The target is a protein from Parazoarcus communis annotated as twitching motility protein PilT, possibly just one domain of it. The binder is a nanobody, numbered sequentially rather than by an antibody scheme.

Target sequence: MNSMTTVCVDTNIWVYALTRPTSGDPSRHERAQQAIQATESVLITPQIINELGFVLRRKQGWQDAELRPFIEQLQSDCRLHIPSAQWHLLALDLRNAHRLAYWDSLIVAAAIEAGCDTLLSEDMHDGHTLPGIRILNPLV

Starting nanobody: QVQLQESGGGLVQPGGSLRLSCAASGSGSNFLVGGWYRQPPGKQREWVATIYFSNDIDYADSVKGRFAISRDNAKNTVYLQMNDLKPEDTAVYYCNAWNLLDLSWGQGTQVTVSS

Co-folded model of the target and the binder:
């Protein structure tokens, strides 16, 4: 019997919640924050942490002094899932069956393995239901 | 749960200045993103300004050049300096704060600009 809704939040949604929108209107930023706030349990993975570190440092000008406490907070407040040895094989199966981009398939596979109900992402097919998980774009 | 307390509102003459403060306290009180909104009499709440974690800032067009948002991370406080106030700036001003998993709102502080 499930007892908790667990949501995986893809890197792009985190970036919208934290940073100035490139299009100028803060509504996407606000929608990302609201979507994260609405979850009972937020899942992160090493891939998501890696991608966040890359984007925030290289593309948004963050320094290590800012990044360190942010990563510490993520790990403290979210459920960290370490993917199993079968992670890449599941991702390839999903990619073939559902036309996911390569990096997206890895995130989806990790989220399915962790038992997430929902994956929040801008870059995947909104509303697409896969075995065990729904992909939702909270920005529309 | 983060708790936000606004202060600094009041009655001021046109052309005057006020400085609003928004102090965060409680569990998870780090400001990652801070914002100010206002609700004029009889109107819906509207966005005023946002300060992002990288210290990038956006303002609504109606306040650019007159208002300045800033923050003090050591005090977990965000400020709104309001200069050259006009009667149309009369509103209840609300702050919000996002601290990773929560978006919290203050209770609001009244700003009244009248002769």
């Amino acid at each position: 019997m499930n007892s908790m809704t667990t949501v995986c939040v893809d890197t792009n949604i985190w970036v919208y919640a934290l940073t100035r929108p490139t299009s100028g209107d803060p509504s996407r930023h606000e929608r990302a924050q609201q979507a994260i706030q609405a979850t009972e349990s937020v899942l992160i993975t090493p891939q998501i942490i890696n991608e966040l570190g890359f984007v925030l440092r290289r593309k948004q000008g963050w320094q290590d002094a800012e990044l360190r406490p942010f990563i510490e907070q993520l790990q403290s407040d979210c459920r960290l899932h370490i993917p199993s040895a079968q992670w890449h094989l599941l991702a390839l199966d999903l990619r073939n069956a559902h036309r996911l981009a390569y990096w997206d398939s890895l995130i989806v596979a990790a989220a399915i393995e962790a038992g997430c109900d929902t994956l929040l992402s801008e870059d995947m097919h909104d509303g697409h239901t896969l075995p065990g998980i729904r992909i939702l774009n909270p920005l529309v | 749960q983060v708790q936000l307390q606004e202060s600094g509102g009041g009655l001021v003459q046109p052309g005057g200045s006020l400085r609003l403060s928004c102090a965060a306290s409680g569990s998870g009180s780090n400001f990652l993103v801070g914002g100010w909104y206002r609700q004029p009499p009889g109107k819906q709440r509207e966005w005023v300004a946002t300060i992002y974690f990288s210290n990038d800032i956006d303002y609504a067009d109606s306040v650019k050049g007159r208002f300045a948002i800033s923050r003090d991370n050591a005090k977990n406080t965000v400020y709104l300096q309001m200069n050259d106030l006009k009667p149309e700036d009369t509103a209840v001003y609300y702050c919000n704060a996002w601290n990773l998993l929560d978006l919290s709102w203050g209770q609001g502080t009244q700003v009244t600009v009248s002769s």

The site is mostly helical. The nanobody's CDR3 lies across nonpolar target residues such as Trp14, Leu18, Ile36 and Leu74, while CDR2 reaches the target's loop residues Arg20 and Trp62. All structures and outcomes here are computed predictions about the interface, and none is measured.

Each trial edits the baseline, the best design so far. Edited residues always belong to the nanobody, and the partners they touch belong to the target.

## Trial 1

What does p.Trp98Asn/p.Leu103Phe do in CDR3, where Trp98 packs against Trp14, Ala17, Leu18, Gln33 and Ile36, and Leu103 makes a backbone hydrogen bond to Gln37?

Result: The variant is predicted to bind worse and is dropped. No reliable pose emerges, but a small polar asparagine probably covers this largely nonpolar patch poorly.

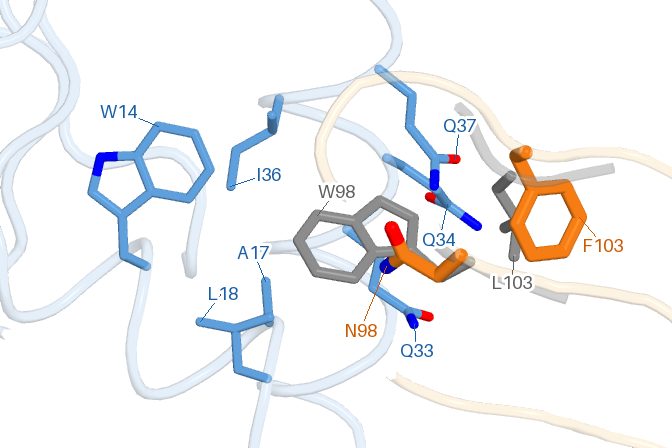
Close-up of p.Trp98Asn/p.Leu103Phe near target Trp14, Leu18 and Gln37, with old side chains gray, new ones orange and target residues blue. Only one of the repeated predictions is pictured each time, with dashes for its possible hydrogen bonds; the text goes by what most predictions agree on, which may be fewer bonds.

## Trial 2

Thr50 in CDR2 has no steady partner, while Trp98 covers the patch around Leu18. How does p.Thr50Asp/p.Trp98Phe fare?

Result: It is predicted to bind far better and becomes the baseline. Asp50 forms a salt bridge with Arg20, and Phe98 keeps the old contacts except Trp14. Nanobody Tyr37 and Trp47 now engage Arg20 too, and Tyr52 trades some packing for a hydrogen bond to that arginine's backbone. The negative charge plausibly organizes this network, though neither edit is tested alone.

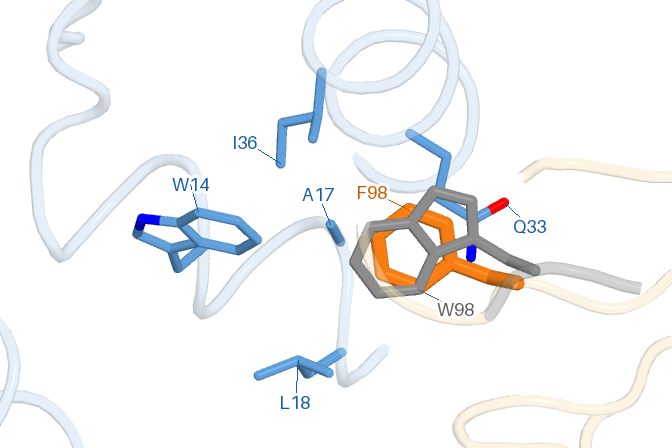
Close-up of p.Trp98Phe with target Trp14, Ala17, Leu18, Gln33 and Ile36.

## Trial 3

What follows from p.Asp50Gly/p.Phe53Leu in CDR2, given that Asp50 pairs with Arg20 and Phe53 rests on Trp62, Glu66 and Pro69?

Result: The pair scores below the baseline and is set aside. Leu53 touches Trp62 and Leu18, adding a backbone hydrogen bond to the latter. Gly50 has no steady contact, and nanobody Tyr37 and Trp47 release Arg20, so the missing charge is a likely cause.

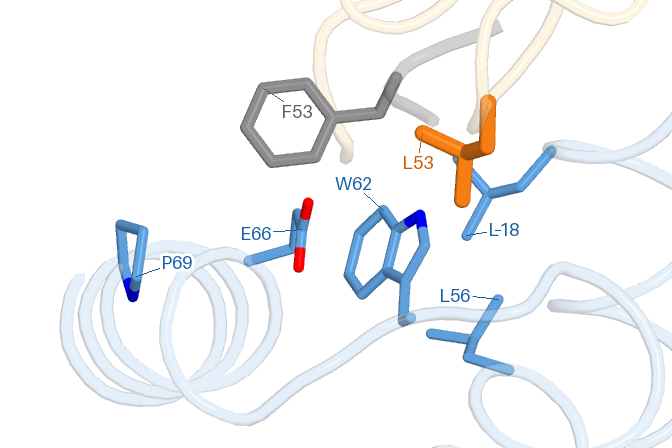
Close-up of p.Phe53Leu with target Leu18, Trp62, Glu66 and Pro69.

## Trial 4

Tyr52 touches Thr19 and hydrogen-bonds to the Arg20 backbone, while Phe98 meets Ala17, Leu18, Gln33 and Ile36. What about p.Tyr52Trp/p.Phe98Leu?

Result: By the model, this design is much less likely to bind, so the baseline stays. Its placement is uncertain. Losing either the tyrosine hydroxyl or the flat ring at 98 could be responsible.

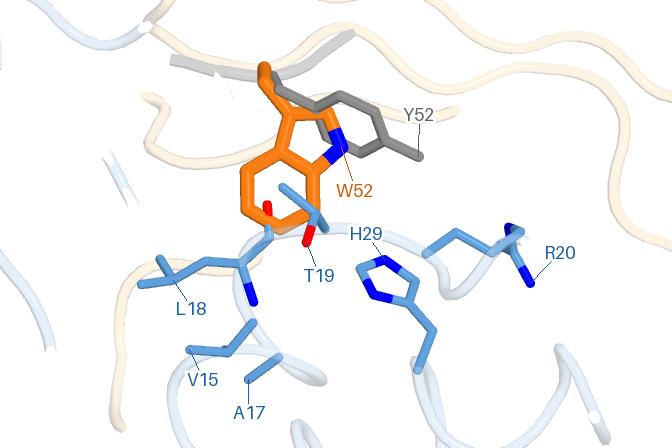
Close-up of p.Tyr52Trp, laid onto the baseline pose, with target Thr19, Arg20 and His29.

## Trial 5

How does the interface respond to p.Ser54Arg/p.Leu100Gln, when Ser54 in CDR2 touches Trp62 and Leu100 in CDR3 contacts Trp14, Phe70, Gln73, Leu74 and Asp77?

Result: The edits are predicted to be very damaging and are discarded. No dependable pose is found. Glutamine may be too polar for the surface around Trp14 and Leu74, or arginine too large beside Trp62.

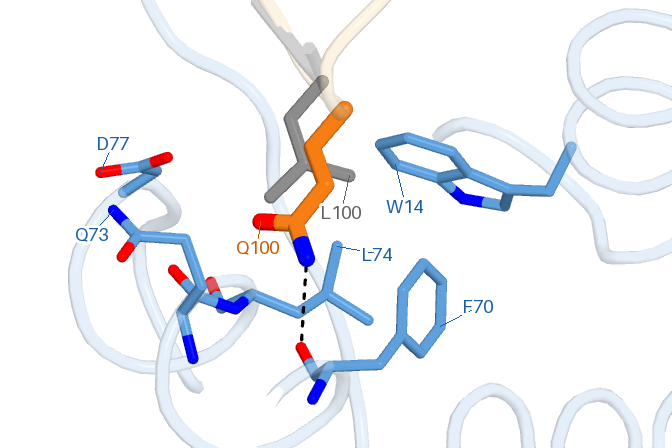
Close-up of p.Leu100Gln with target Trp14, Phe70, Gln73, Leu74 and Asp77.

## Trial 6

Phe98 lies on the Leu18 patch, and Leu103 now runs along Gln33, Gln34 and Gln37. What if they trade side chains, in p.Phe98Leu/p.Leu103Phe?

Result: The swap scores far below the baseline and is not kept. The model cannot place it with confidence. A ring at 103 apparently does not replace one at 98.

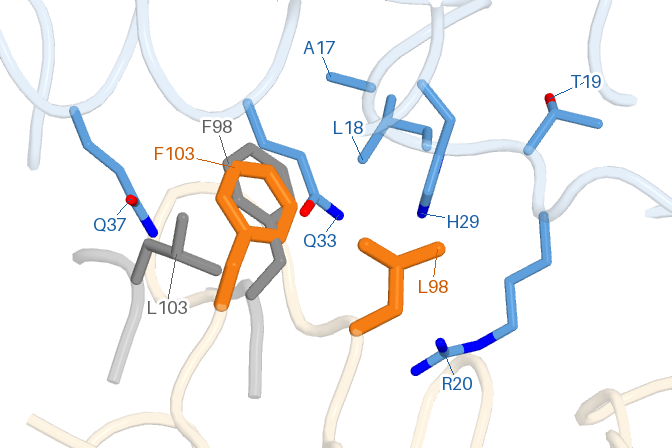
Close-up of p.Phe98Leu/p.Leu103Phe with target Ala17, Leu18, Gln33 and Gln37.

## Trial 7

What comes of p.Val33Ile/p.Leu103Ile, where Val33 in CDR1 touches Leu18 and His29, and Leu103 lines the three glutamines?

Result: Predicted binding is far worse, and both edits are dropped. Ile103 keeps its partners, but Ile33 loses His29. Nanobody Tyr52, Phe98 and Leu100 lose touch with target Thr19, Ile36 and Asp77, respectively, suggesting that small changes of shape unsettle the wider fit.

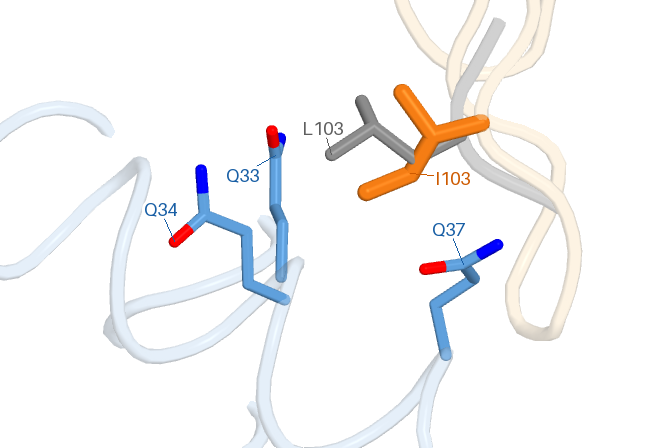
Close-up of p.Leu103Ile with target Gln33, Gln34 and Gln37.

## Trial 8

With Asp50 bridging to Arg20 and Leu100 packed by Trp14 and Leu74, what is the effect of p.Asp50Thr/p.Leu100Ile?

Result: The combination is predicted to be very harmful and is left behind. Ile100 loses only Asp77. Thr50 merely grazes His29, and the Arg20 network dissolves, which makes the lost salt bridge the likelier explanation.

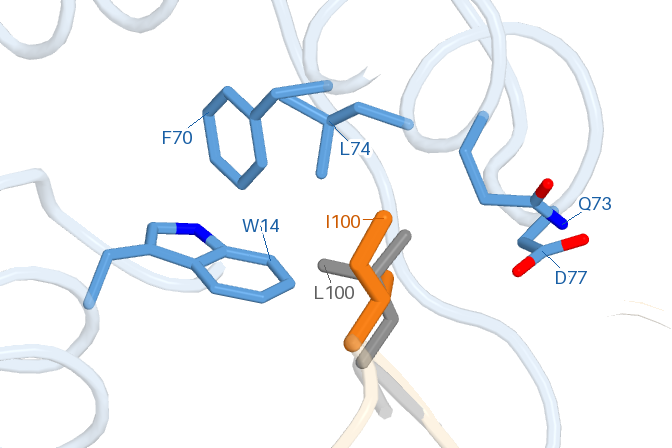
Close-up of p.Leu100Ile with target Trp14, Phe70, Gln73, Leu74 and Asp77.

## Trial 9

Val33 sits against Leu18 and His29, and Phe53 against Trp62, Glu66 and Pro69. How does p.Val33Trp/p.Phe53Leu compare?

Result: The model rates it much less likely to bind, leaving the baseline unchanged. No trustworthy pose results; tryptophan may be too bulky for the space valine occupies.

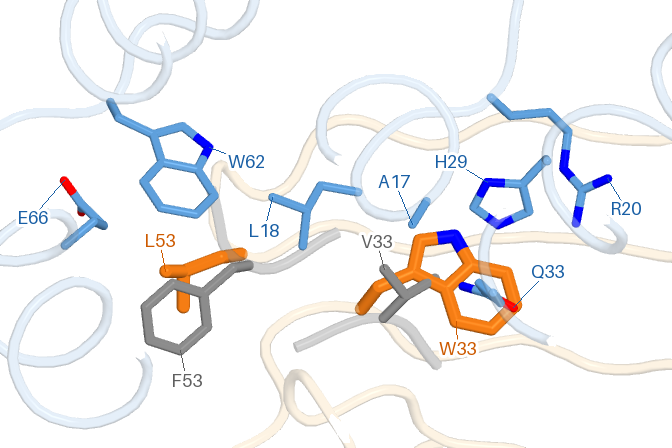
Close-up of p.Val33Trp/p.Phe53Leu with target Leu18, His29, Trp62 and Glu66.

## Trial 10

What happens with p.Leu32Phe/p.Phe98Leu, given that Leu32 in CDR1 touches Leu18 and Phe70, and Phe98 spans Ala17, Leu18, Gln33 and Ile36?

Result: This variant scores far below the baseline and is dropped. Phe32 meets Phe70 and Gln73, while Leu98 retains just Ala17 and Gln33. Neither reaches Leu18, and the thinner nonpolar packing probably outweighs new contacts elsewhere in CDR3.

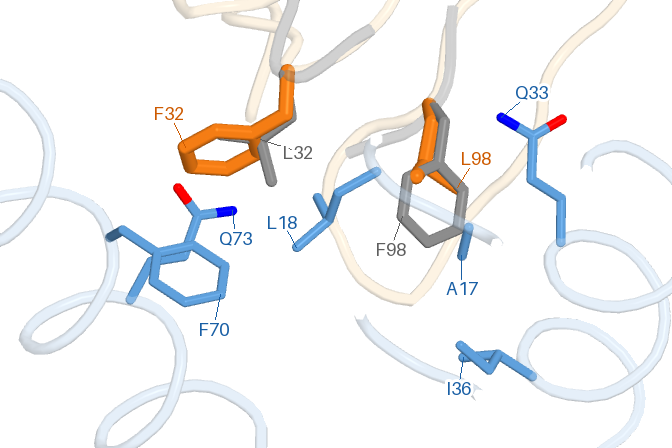
Close-up of p.Leu32Phe/p.Phe98Leu with target Leu18, Ile36, Phe70 and Gln73.

## Trial 11

Ile57 in CDR2 has no steady partner, whereas Leu100 contacts Trp14, Phe70, Gln73, Leu74 and Asp77. What does p.Ile57Thr/p.Leu100Ile bring?

Result: The pair is predicted to be advantageous and becomes the baseline. Thr57 also lacks steady contact, and Ile100 keeps every partner but Phe70, so the contacts do not explain the gain. Isoleucine's presence here strengthens the suspicion that trial 8 suffered from losing Asp50.

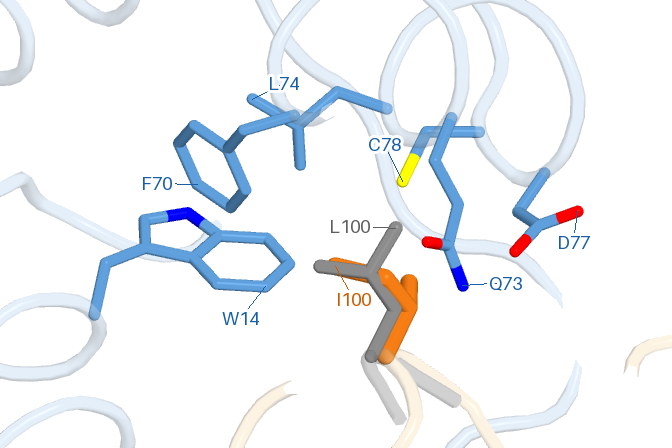
Close-up of p.Leu100Ile with target Trp14, Phe70, Leu74 and Asp77.

## Trial 12

How does p.Ser29His/p.Phe53Leu perform, when Ser29 in CDR1 has no steady contact and Phe53 covers Trp62, Glu66, Pro69 and Phe70?

Result: It is predicted to bind worse and is not retained. His29 of the nanobody only brushes Pro69 and Gln73, Leu53 loses Pro69 and Phe70, and nanobody Leu101 leaves Val42. The reduced packing may go uncompensated.

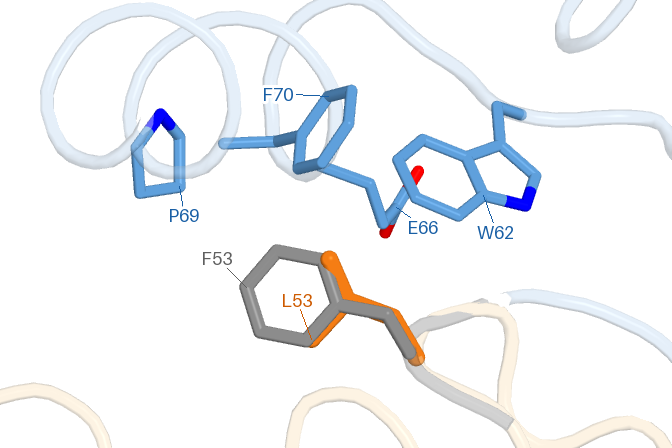
Close-up of p.Phe53Leu with target Trp62, Glu66, Pro69 and Phe70.

## Trial 13

Phe53 and Ser54 both touch Trp62, with Phe53 extending to Glu66, Pro69 and Phe70. What does p.Phe53Leu/p.Ser54Asn change?

Result: The edits are predicted to be tolerated, scoring about level with the baseline, which stays. Leu53 again loses Pro69 and Phe70, but Asn54 packs against Trp62 and Glu66 and hydrogen-bonds to the Gln60 backbone. Those contacts may offset the missing ring.

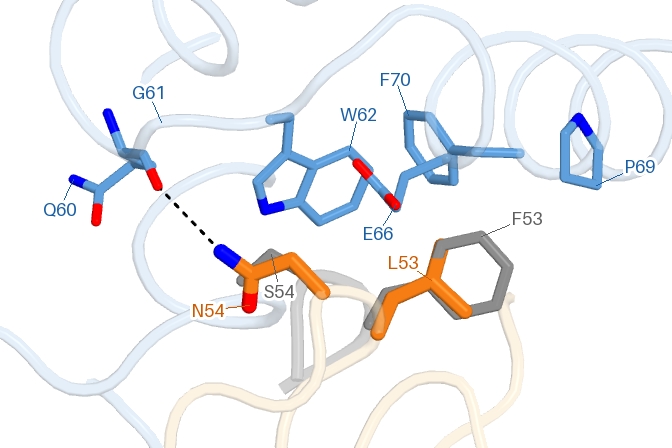
Close-up of p.Phe53Leu/p.Ser54Asn with target Gln60, Trp62 and Glu66.

## Trial 14

In CDR3, Leu101 contacts Val42 and Asp77, and Asp102 grazes Gln37. What is the outcome of p.Leu101Phe/p.Asp102Glu?

Result: Predicted binding is far worse, so neither edit stays. Glu102 still only skims Gln37, while Phe101 loses Val42. Nanobody Ile100 shifts from Gln73 toward Val42 and Cys78, hinting that the larger ring displaces the loop.

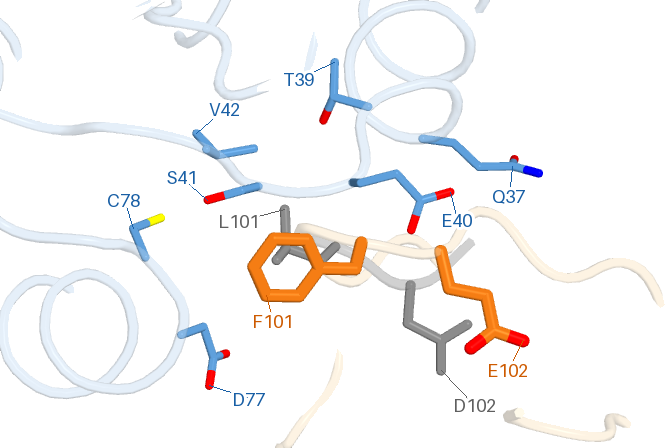
Close-up of p.Leu101Phe/p.Asp102Glu with target Gln37, Val42 and Asp77.

## Trial 15

With Val33 resting on Leu18 and Asp50 paired to Arg20, how does p.Val33Ser/p.Asp50Ile rank?

Result: It scores below the baseline and is set aside. Ser33 hydrogen-bonds to Gln33, and Ile50 packs against Pro26 and His29. These contacts seem not to repay the loss of the Arg20 network.

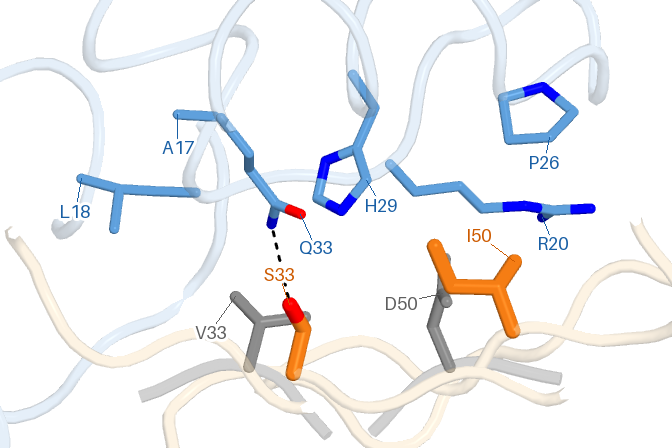
Close-up of p.Val33Ser/p.Asp50Ile with target Leu18, Arg20, Pro26, His29 and Gln33.

## Trial 16

What does p.Ser54Gly/p.Leu103Gln do, where Ser54 touches Trp62 and Leu103 lies along Gln33, Gln34 and Gln37?

Result: The design is much less likely to bind, by the model, and is discarded. Its pose is unresolved. Glycine may loosen CDR2, or glutamine may pack less well than leucine.

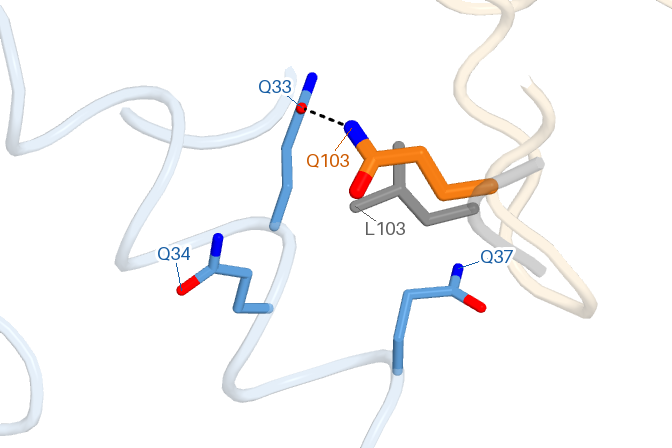
Close-up of p.Leu103Gln with target Gln33, Gln34 and Gln37.

## Trial 17

Asp58 in CDR2 barely reaches Arg20, and Ile100 contacts Trp14, Gln73, Leu74 and Asp77. What about p.Asp58Tyr/p.Ile100Glu?

Result: The pair is predicted to be very damaging and is dropped. No convincing pose appears. Glutamate would put a negative charge on a largely nonpolar surface beside Asp77, a plausible cause, though Tyr58 may contribute.

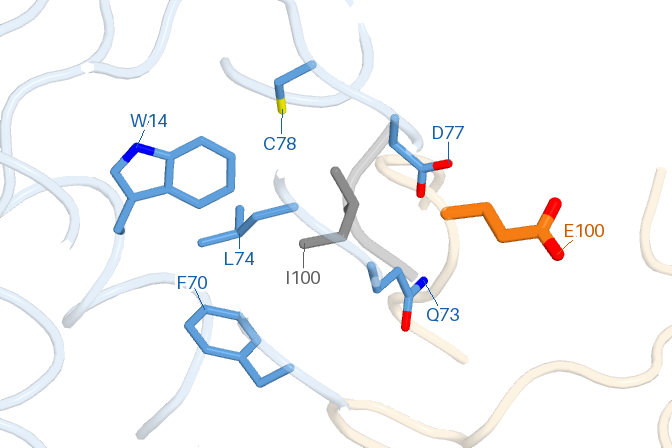
Close-up of p.Ile100Glu, laid onto the baseline pose, with target Trp14, Leu74 and Asp77.

## What the target wants

The best design comes from trial 11 and carries p.Thr50Asp/p.Ile57Thr/p.Trp98Phe/p.Leu100Ile. It is predicted to bind far better than the start, with a confidently modelled interface.

Final nanobody: QVQLQESGGGLVQPGGSLRLSCAASGSGSNFLVGGWYRQPPGKQREWVADIYFSNDTDYADSVKGRFAISRDNAKNTVYLQMNDLKPEDTAVYYCNAFNILDLSWGQGTQVTVSS

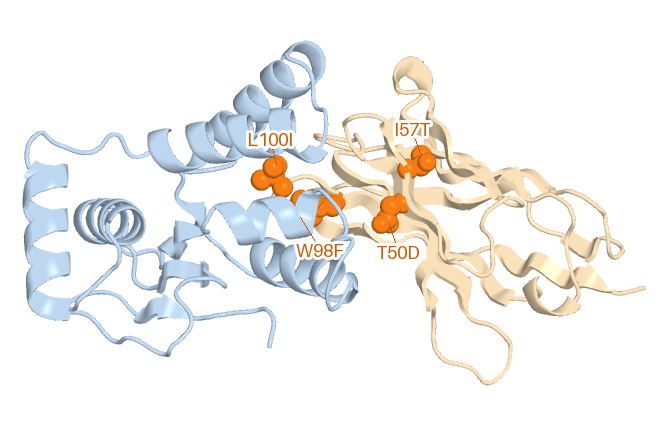
The final complex, with the target pale blue, the nanobody pale orange and side chains that differ from the start as orange spheres.

Every trial pairs two edits, so these preferences are inferences. The predictions favor aspartate at nanobody position 50, holding target Arg20 with help from nanobody Tyr37, Trp47 and Tyr52. In CDR3 they favor an aromatic ring at 98 against target Ala17, Gln33 and Ile36, and isoleucine or leucine at 100 against target Trp14 and Leu74. Leucines at 101 and 103 suit target Val42 and the nearby glutamines, respectively.

Around this core, they favor nanobody Leu32 by target Phe70, a compact Val33 by target Leu18, and Phe53 by target Trp62, although leucine at 53 is tolerated alongside Asn54. They argue against removing the charge at 50, losing the ring at 98, placing polar or charged side chains at 100, and adding bulk at 33 or 101.